Designing a minibinder against a bacterial MaoC/PaaZ domain

The target is a bacterial MaoC/PaaZ C-terminal domain-containing protein, possibly just one domain of it. Its site combines an exposed strand with neighbouring helices and loops. All structures and outcomes here are model predictions, not experimental results.

Target: MAELTVGPISRETLQEFASASGDPNPIHVDPAAARAAGMDDVIVHGMFSMAQLGRLLTKSFSQEAIRSFRVSFVAPVPVGAALTCRGRVVDDTKVVLTAALPDGTTVARGEALIDTQEGTRRNRVREG

Starting 64-residue binder: MEYTVNIKLRYDGGKVILRIENENTGKIVKFKPSSKDKELDILFLNVSPAIFSKEGFSIFEDIL

Predicted complex (target, then binder):
């Protein structure tokens, strides 16, 4: 599968995502709130990282082929970080996904179940 | 601590129905994204709390 690199993720991006998502948690936009919660600075939304793994999937598979999408959030993403999203097809129906920081720290893990007929058709005609 | 969300998608006649489960809390929401939605960007833009009711946002409340 293709690799997807995102960022560095700016404070402006976090403000825009907070507005678009409606996530009210101030740890993503207010440094004082983030520090009160034990972080050094604001952190990127888990939903943002999940969205990037979703974008990676649709580079290889049509939306109609994706039957499930499961994401575990395992470490915070600091503001200013870049994310590298990778996917590997395990068998005809399963994709394993990771999002990682530049130092190799995994911040999110995912898996997707793909409809073999839809996924196979999309994969053979996928734009490169 | 690890937090996990599981999204199941069903497609019927060009219409998508989502079942979103927070596996840590057991909360489940089912909904249908709006017609202005895009492919999988739609999946994440349209499952945003602004598209969800307040109930839908509670799925992500404990996820940072």
């Amino acid at each position: 599968m293709a690799e997807l690199t995102v960022g560095p993720i700016s404070r402006e991006t976090l403000q825009e995502f907070a507005s678009a998502s409606g996530d009210p948690n101030p740890i993503h936009v207010d440094p004082a709130a983030a520090r009160a919660a034990g972080m050094d600075d604001v952190i990127v939304h888990g939903m943002f990282s999940m969205a990037q793994l979703g974008r990676l999937l649709t580079k290889s598979f049509s939306q109609e082929a994706i039957r499930s999408f499961r994401v575990s959030f395992v470490a915070p993403v600091p503001v200013g970080a870049a994310l590298t999203c990778r996917g590997r097809v395990v068998d005809d129906t399963k994709v394993v996904l990771t999002a990682a920081l530049p130092d190799g720290t995994t911040v999110a893990r995912g898996e997707a179940l793909i409809d073999t007929q839809e996924g196979t058709r999309r994969n053979r005609v996928r734009e490169g | 601590m690890e937090y996990t969300v599981n999204i199941k998608l069903r497609y019927d006649g060009g219409k998508v129905i989502l079942r979103i489960e927070n596996e840590n809390t057991g909360k489940i929401v089912k909904f249908k994204p709006s017609s202005k939605d895009k492919e999988l960007d739609i999946l994440f833009l349209n499952v945003s709390p602004a598209i969800f009711s307040k109930e839908g946002f509670s799925i992500f409340e404990d996820i940072l």

The binder's first strand pairs with target residues R67 to F73, and its helix lies against target M50, A51 and G54. Each round mutates the running best, initially this design, and is compared with it. Mutated positions always belong to the binder.

Round 1. Would you expect E to Y at position 2, V to I at 5, N to Q at 6 and I to L at 63 to destabilise the complex?

Result: Yes, it is likely destabilised. I5 adds packing on target M47 and M50, but Y2 gives up the salt bridge to target R109, L63 leaves target F73, and the binder shifts. The lost charge pair may contribute.

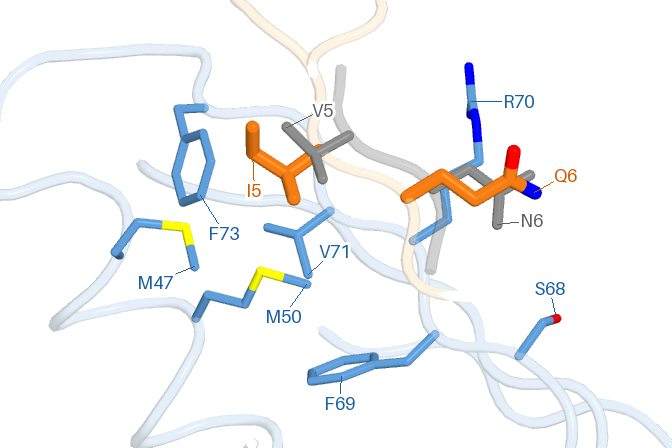
V to I at 5 and N to Q at 6 near target M50 and R70, with old side chains gray, new ones orange and target residues blue. Here and below, any dashes link polar atoms that lie close in one sampled model; a bond that most other predictions lack is treated as absent in the text.

Round 2. Is predicted binding impaired by F to Y at position 60 and L to I at 64?

Result: Yes, impaired. Y60 reaches target D23, but position 64 loses its packing on target I27 and I43 and its backbone hydrogen bond to target G46. The binder also moves, and its F57 leaves target P24.

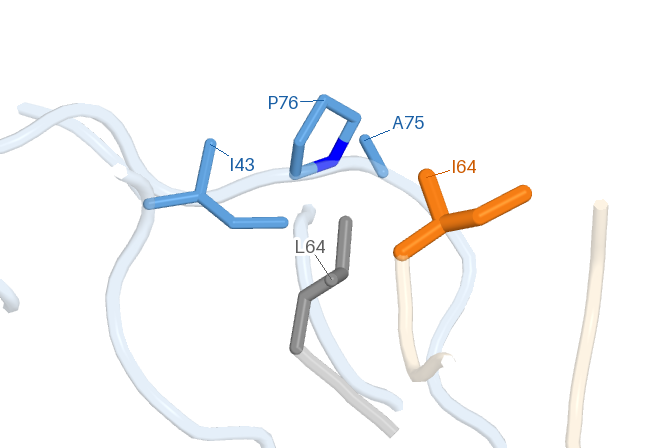
L to I at 64 with target I43, A75 and P76, the old binder overlaid on the new pose.

Round 3. What consequence do Y to F at position 11, E to D at 39 and F to Q at 60 have?

Result: Predicted binding becomes weaker. Lacking a hydroxyl, F11 packs on target Q63 and E64 but loses the hydrogen bond to the Q63 backbone, which may matter. Positions 39 and 60 remain marginal, and the pose shifts.

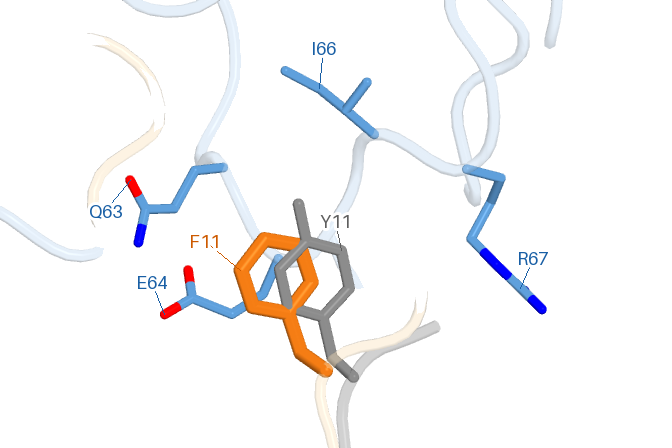
Y to F at 11 beside target Q63 and E64.

Round 4. Would L to V at position 40, D to A at 41 and F to Y at 60 tighten or loosen the modelled grip?

Result: Loosen it. The shorter V40 and A41 no longer reach target G54 and R55, probably leaving the binder's helix less supported. Y60 meets target D23 and M47 in an altered pose.

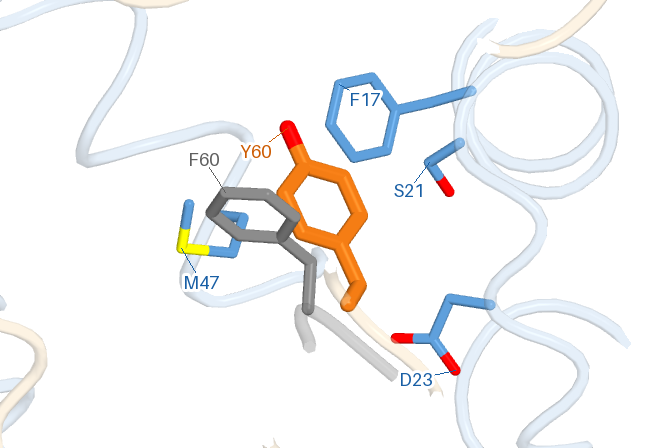
F to Y at 60 near target D23 and M47, the old binder overlaid on the new pose.

Round 5. How do Y to V at position 3, Y to W at 11 and L to I at 64 affect recognition of the target?

Result: Predicted recognition improves, and this becomes the running best. W11 hydrogen-bonds to the backbone of target I66 as well as Q63, while V3 preserves the strand pairing. I64 retains the leucine's contacts and adds a backbone hydrogen bond to target H28. It behaved differently in round 2, so context seems to matter.

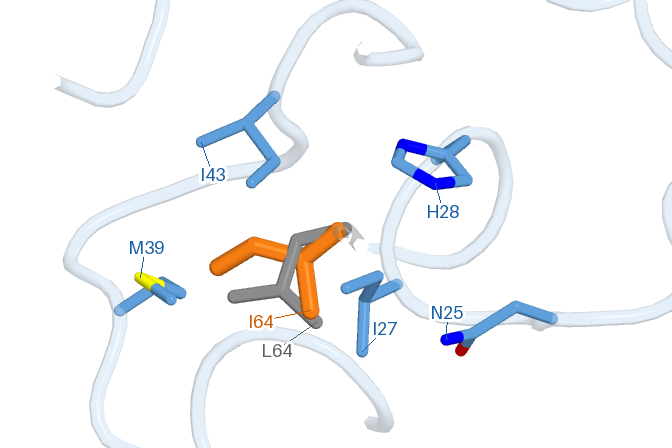
L to I at 64 near target I27, H28 and I43.

Round 6. Would you expect L to E at position 9, E to S at 23 and L to I at 45 to destabilise the complex?

Result: Yes, likely severely, as no reliable pose emerges. L9 had packed against target I66, R67 and S68, where a partly buried charge could be costly. Serine also cannot reproduce the salt bridge from binder E23 to target R70.

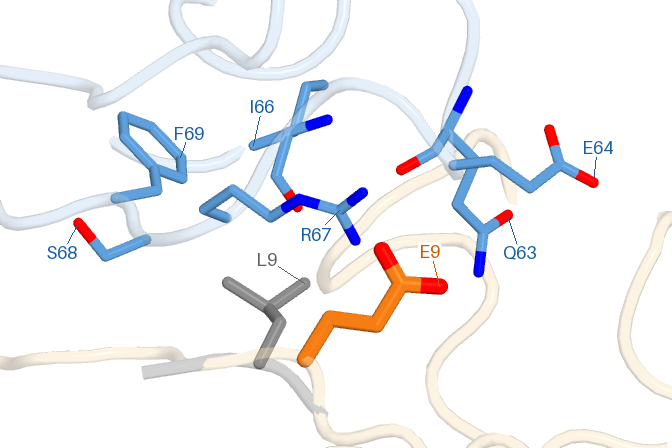
L to E at 9 with target I66, R67 and S68.

Round 7. Is predicted binding impaired by N to M at position 6, L to Q at 9, D to W at 41 and F to N at 52?

Result: Yes, impaired. Q9 trades packing for hydrogen bonds to the target backbone at Q63 and I66, while binder W11 loses those same bonds, suggesting competition. W41 leaves target R55 for Q63 and I66, and N52 loses the packing on target D23 and P24.

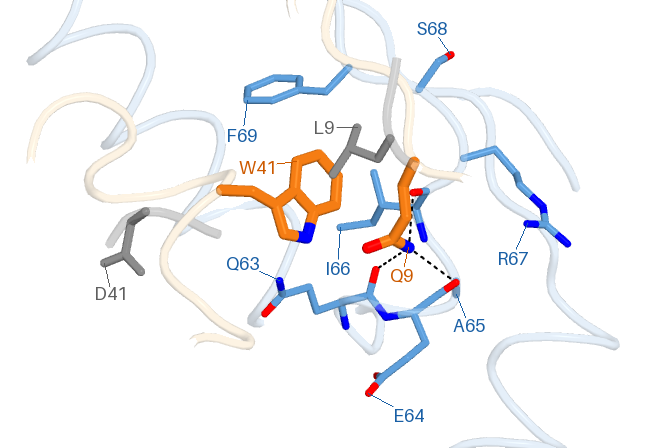
L to Q at 9 and D to W at 41 near target Q63 and I66.

Round 8. What consequence do V to I at position 5, L to F at 9, P to R at 49 and F to M at 52 have?

Result: Predicted binding becomes stronger, and all four carry forward. F9 extends its packing to target F69, and I5 reaches target M50. Where proline only grazed target S21, R49 hydrogen-bonds to the target backbone from S19 to S21, and M52 adds target G22. These shared gains apparently outweigh binder I64 losing target I27, I43 and G46.

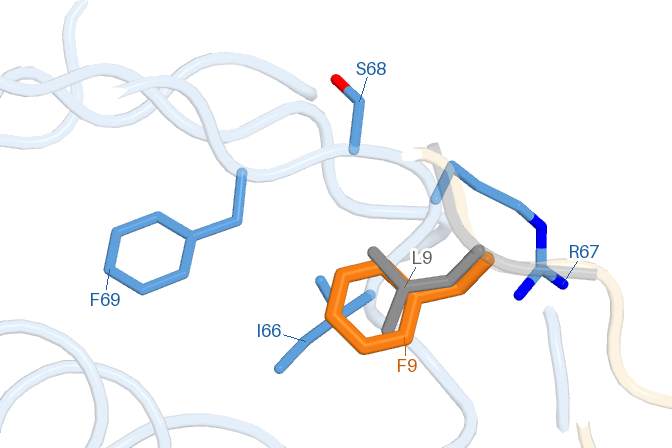
L to F at 9 against target I66 to F69.

Round 9. Would E to I at position 2, V to T at 3, I to E at 7 and F to Y at 44 tighten or loosen the modelled grip?

Result: Loosen it drastically, leaving no credible pose. I7 and F44 had both packed on target M50, so a carboxylate and a hydroxyl may be intruding on a greasy patch. I2 also cannot form the salt bridge to target R109.

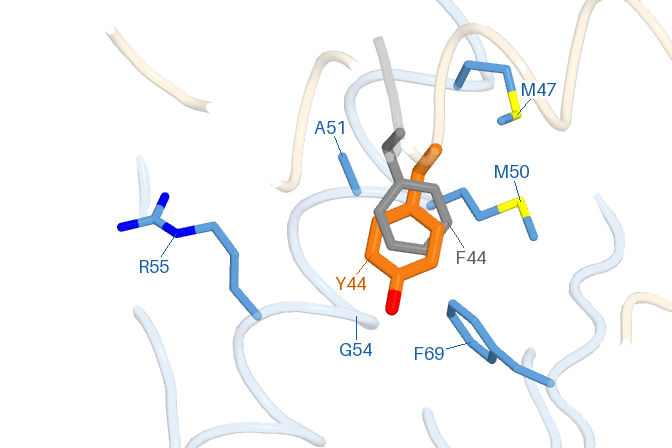
F to Y at 44 with target M47, M50 and F69.

Round 10. How do P to L at position 33 and F to L at 44 affect recognition?

Result: Predicted recognition improves greatly, giving a new running best. The smaller L44 keeps target M50 and F69 but releases M47 and A51. New backbone hydrogen bonds join binder S35 and E39 to target Q63, and binder L40 to target T58. Leucine may let the helix settle better, though L33, without any steady target contact, could act through the binder's fold.

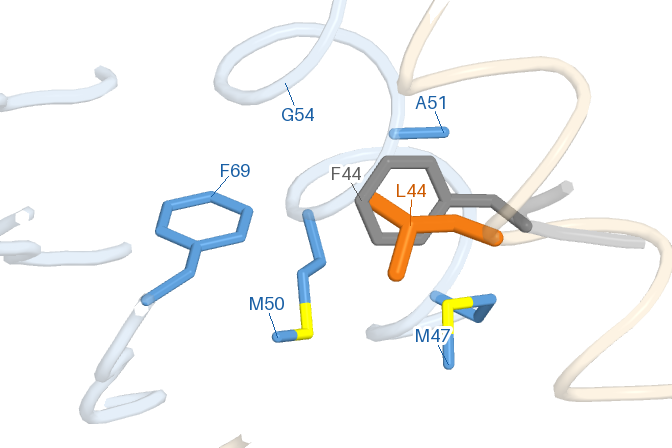
F to L at 44 beside target M50 and F69.

Round 11. Would you expect L to F at position 40, D to N at 41, L to F at 44 and I to K at 63 to destabilise the complex?

Result: Yes, it is likely destabilised. Both phenylalanines pack more widely, yet binder S35 and E39 lose their bonds to target Q63, consistent with bulk at 44 unseating this region. Neutral N41 forfeits the salt bridge to target R55, and K63 leaves target M39.

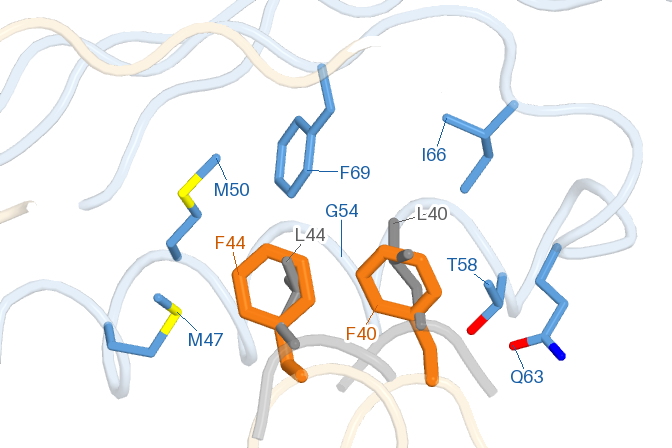
L to F at 40 and 44 near target M50, G54 and F69.

Round 12. Is predicted binding impaired by L to F at position 40, D to E at 41 and L to I at 45?

Result: No, it is about the same, so the running best stands. E41 preserves the salt bridge to target R55, and I45 still covers target F17, A20 and S21. F40 gains a backbone hydrogen bond to target Q63 as binder E39 loses one, possibly an even trade.

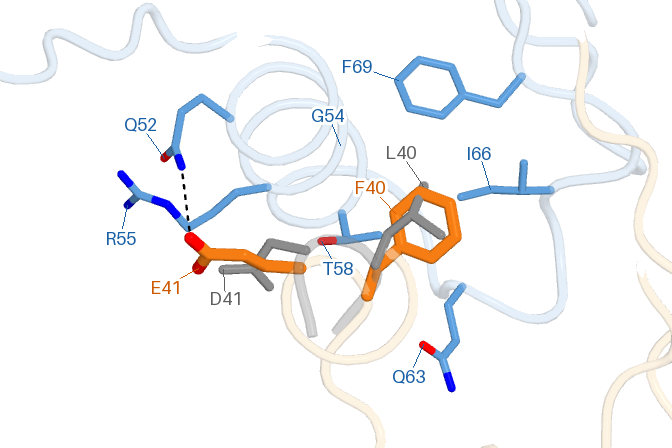
L to F at 40 and D to E at 41 near target R55 and Q63.

Round 13. What consequence do V to Y at position 3, T to L at 4 and I to M at 63 have?

Result: Predicted binding is essentially unchanged, and none is kept. Y3 adds packing on target F73, L4 packs on target S72 instead of hydrogen-bonding to it, and M63 still touches target M39. Backbone pairing may explain the strand's tolerance here.

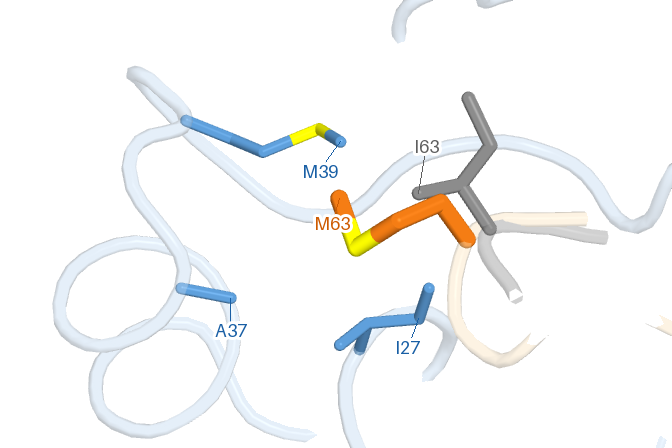
I to M at 63 beside target M39.

Round 14. Would D to K at position 12, L to F at 40, D to E at 41 and R to K at 49 tighten or loosen the modelled grip?

Result: Neither, likely, and the running best stays. Position 12 remains off the interface, and K49 matches arginine's contacts with target A20 and S21. F40 again spreads onto target Q63 and I66. E41 touches target R55 without a salt bridge, so that bond seems dispensable here.

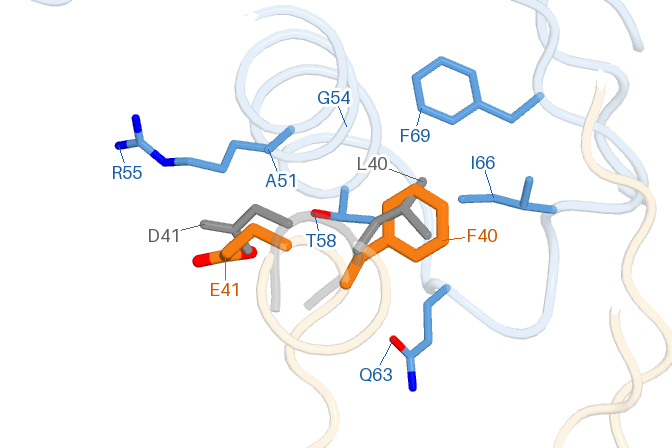
L to F at 40 and D to E at 41 with target G54, R55 and I66.

Round 15. How do I to V at position 7 and W to Y at 11 affect recognition?

Result: Predicted recognition suffers. The shorter V7 loses target M50. Y11 hydrogen-bonds to target Q63 but loses the bond to the I66 backbone, and binder S35 and E39 release Q63. Either mutation could be responsible.

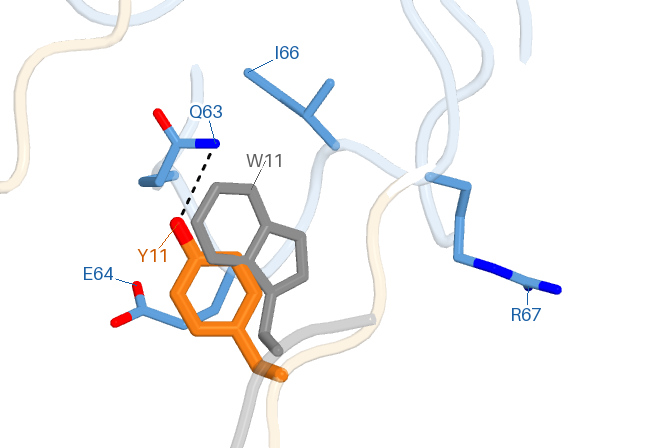
W to Y at 11 near target Q63, E64 and I66.

Round 16. Would you expect N to D at position 6 and L to I at 45 to destabilise the complex?

Result: No, stability likely stays the same, and neither is adopted. D6 packs on target R70 without gaining a salt bridge, and I45 loses only target S21. This points to the other two mutations in round 6's collapse.

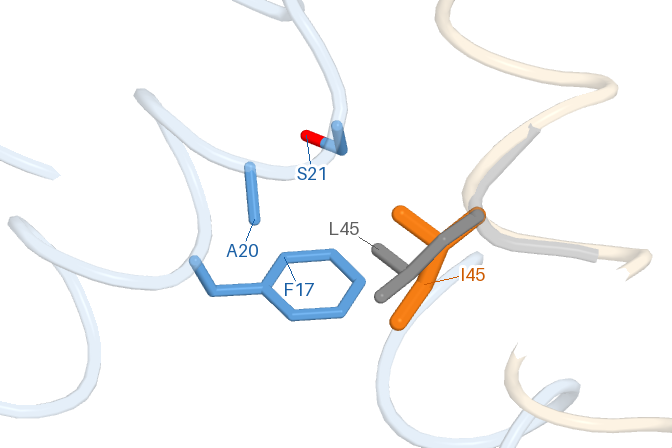
L to I at 45 against target F17, A20 and S21.

Round 17. Is predicted binding impaired by L to F at position 40 and D to E at 41?

Result: No, it is preserved, and the running best stays. E41 keeps the salt bridge to target R55. F40 widens its contacts while binder L44 loses target M50 and F69, so the extra bulk may merely redistribute packing.

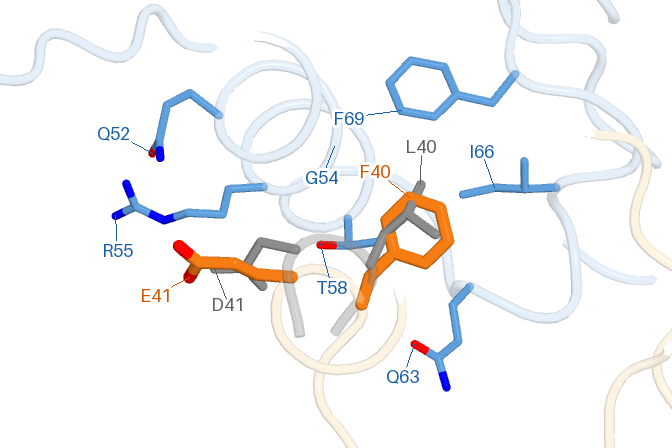
L to F at 40 and D to E at 41 near target R55, T58 and F69.

The overall best comes from round 10 and carries the mutations of rounds 5, 8 and 10. It has a confidently modelled interface and is predicted to bind far better than the start.

Final binder: MEVTINIKFRWDGGKVILRIENENTGKIVKFKLSSKDKELDILLLNVSRAIMSKEGFSIFEDII

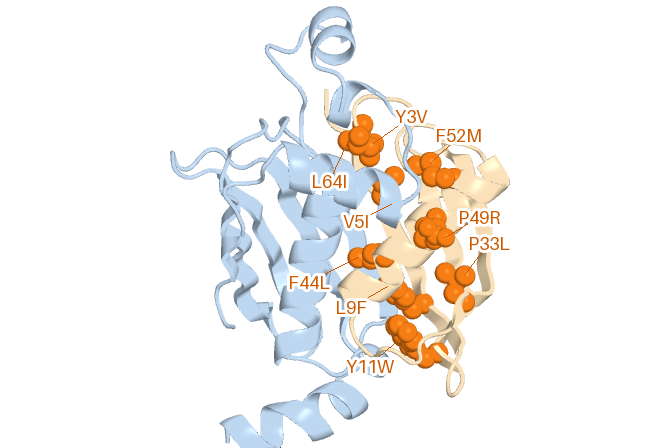
The final complex, with the target pale blue, the binder pale orange and side chains differing from the start as orange spheres.

What does this target want? Although mutations came in groups, the predictions favor a binder strand paired with target R67 to F73, carrying hydrophobic I5, I7 and F9 and a tryptophan at 11 that hydrogen-bonds to the target backbone. On the binder's helix they favor leucine at 44 against target M50 and F69, leucine or phenylalanine at 40, leucine or isoleucine at 45, and arginine or lysine at 49 beside target S21. Acidic binder residues at 2, 23 and 41 complement target R109, R70 and R55. The predictions discourage polar side chains at 7 and 9, aromatic bulk at 44, and shortening 40 and 41 together.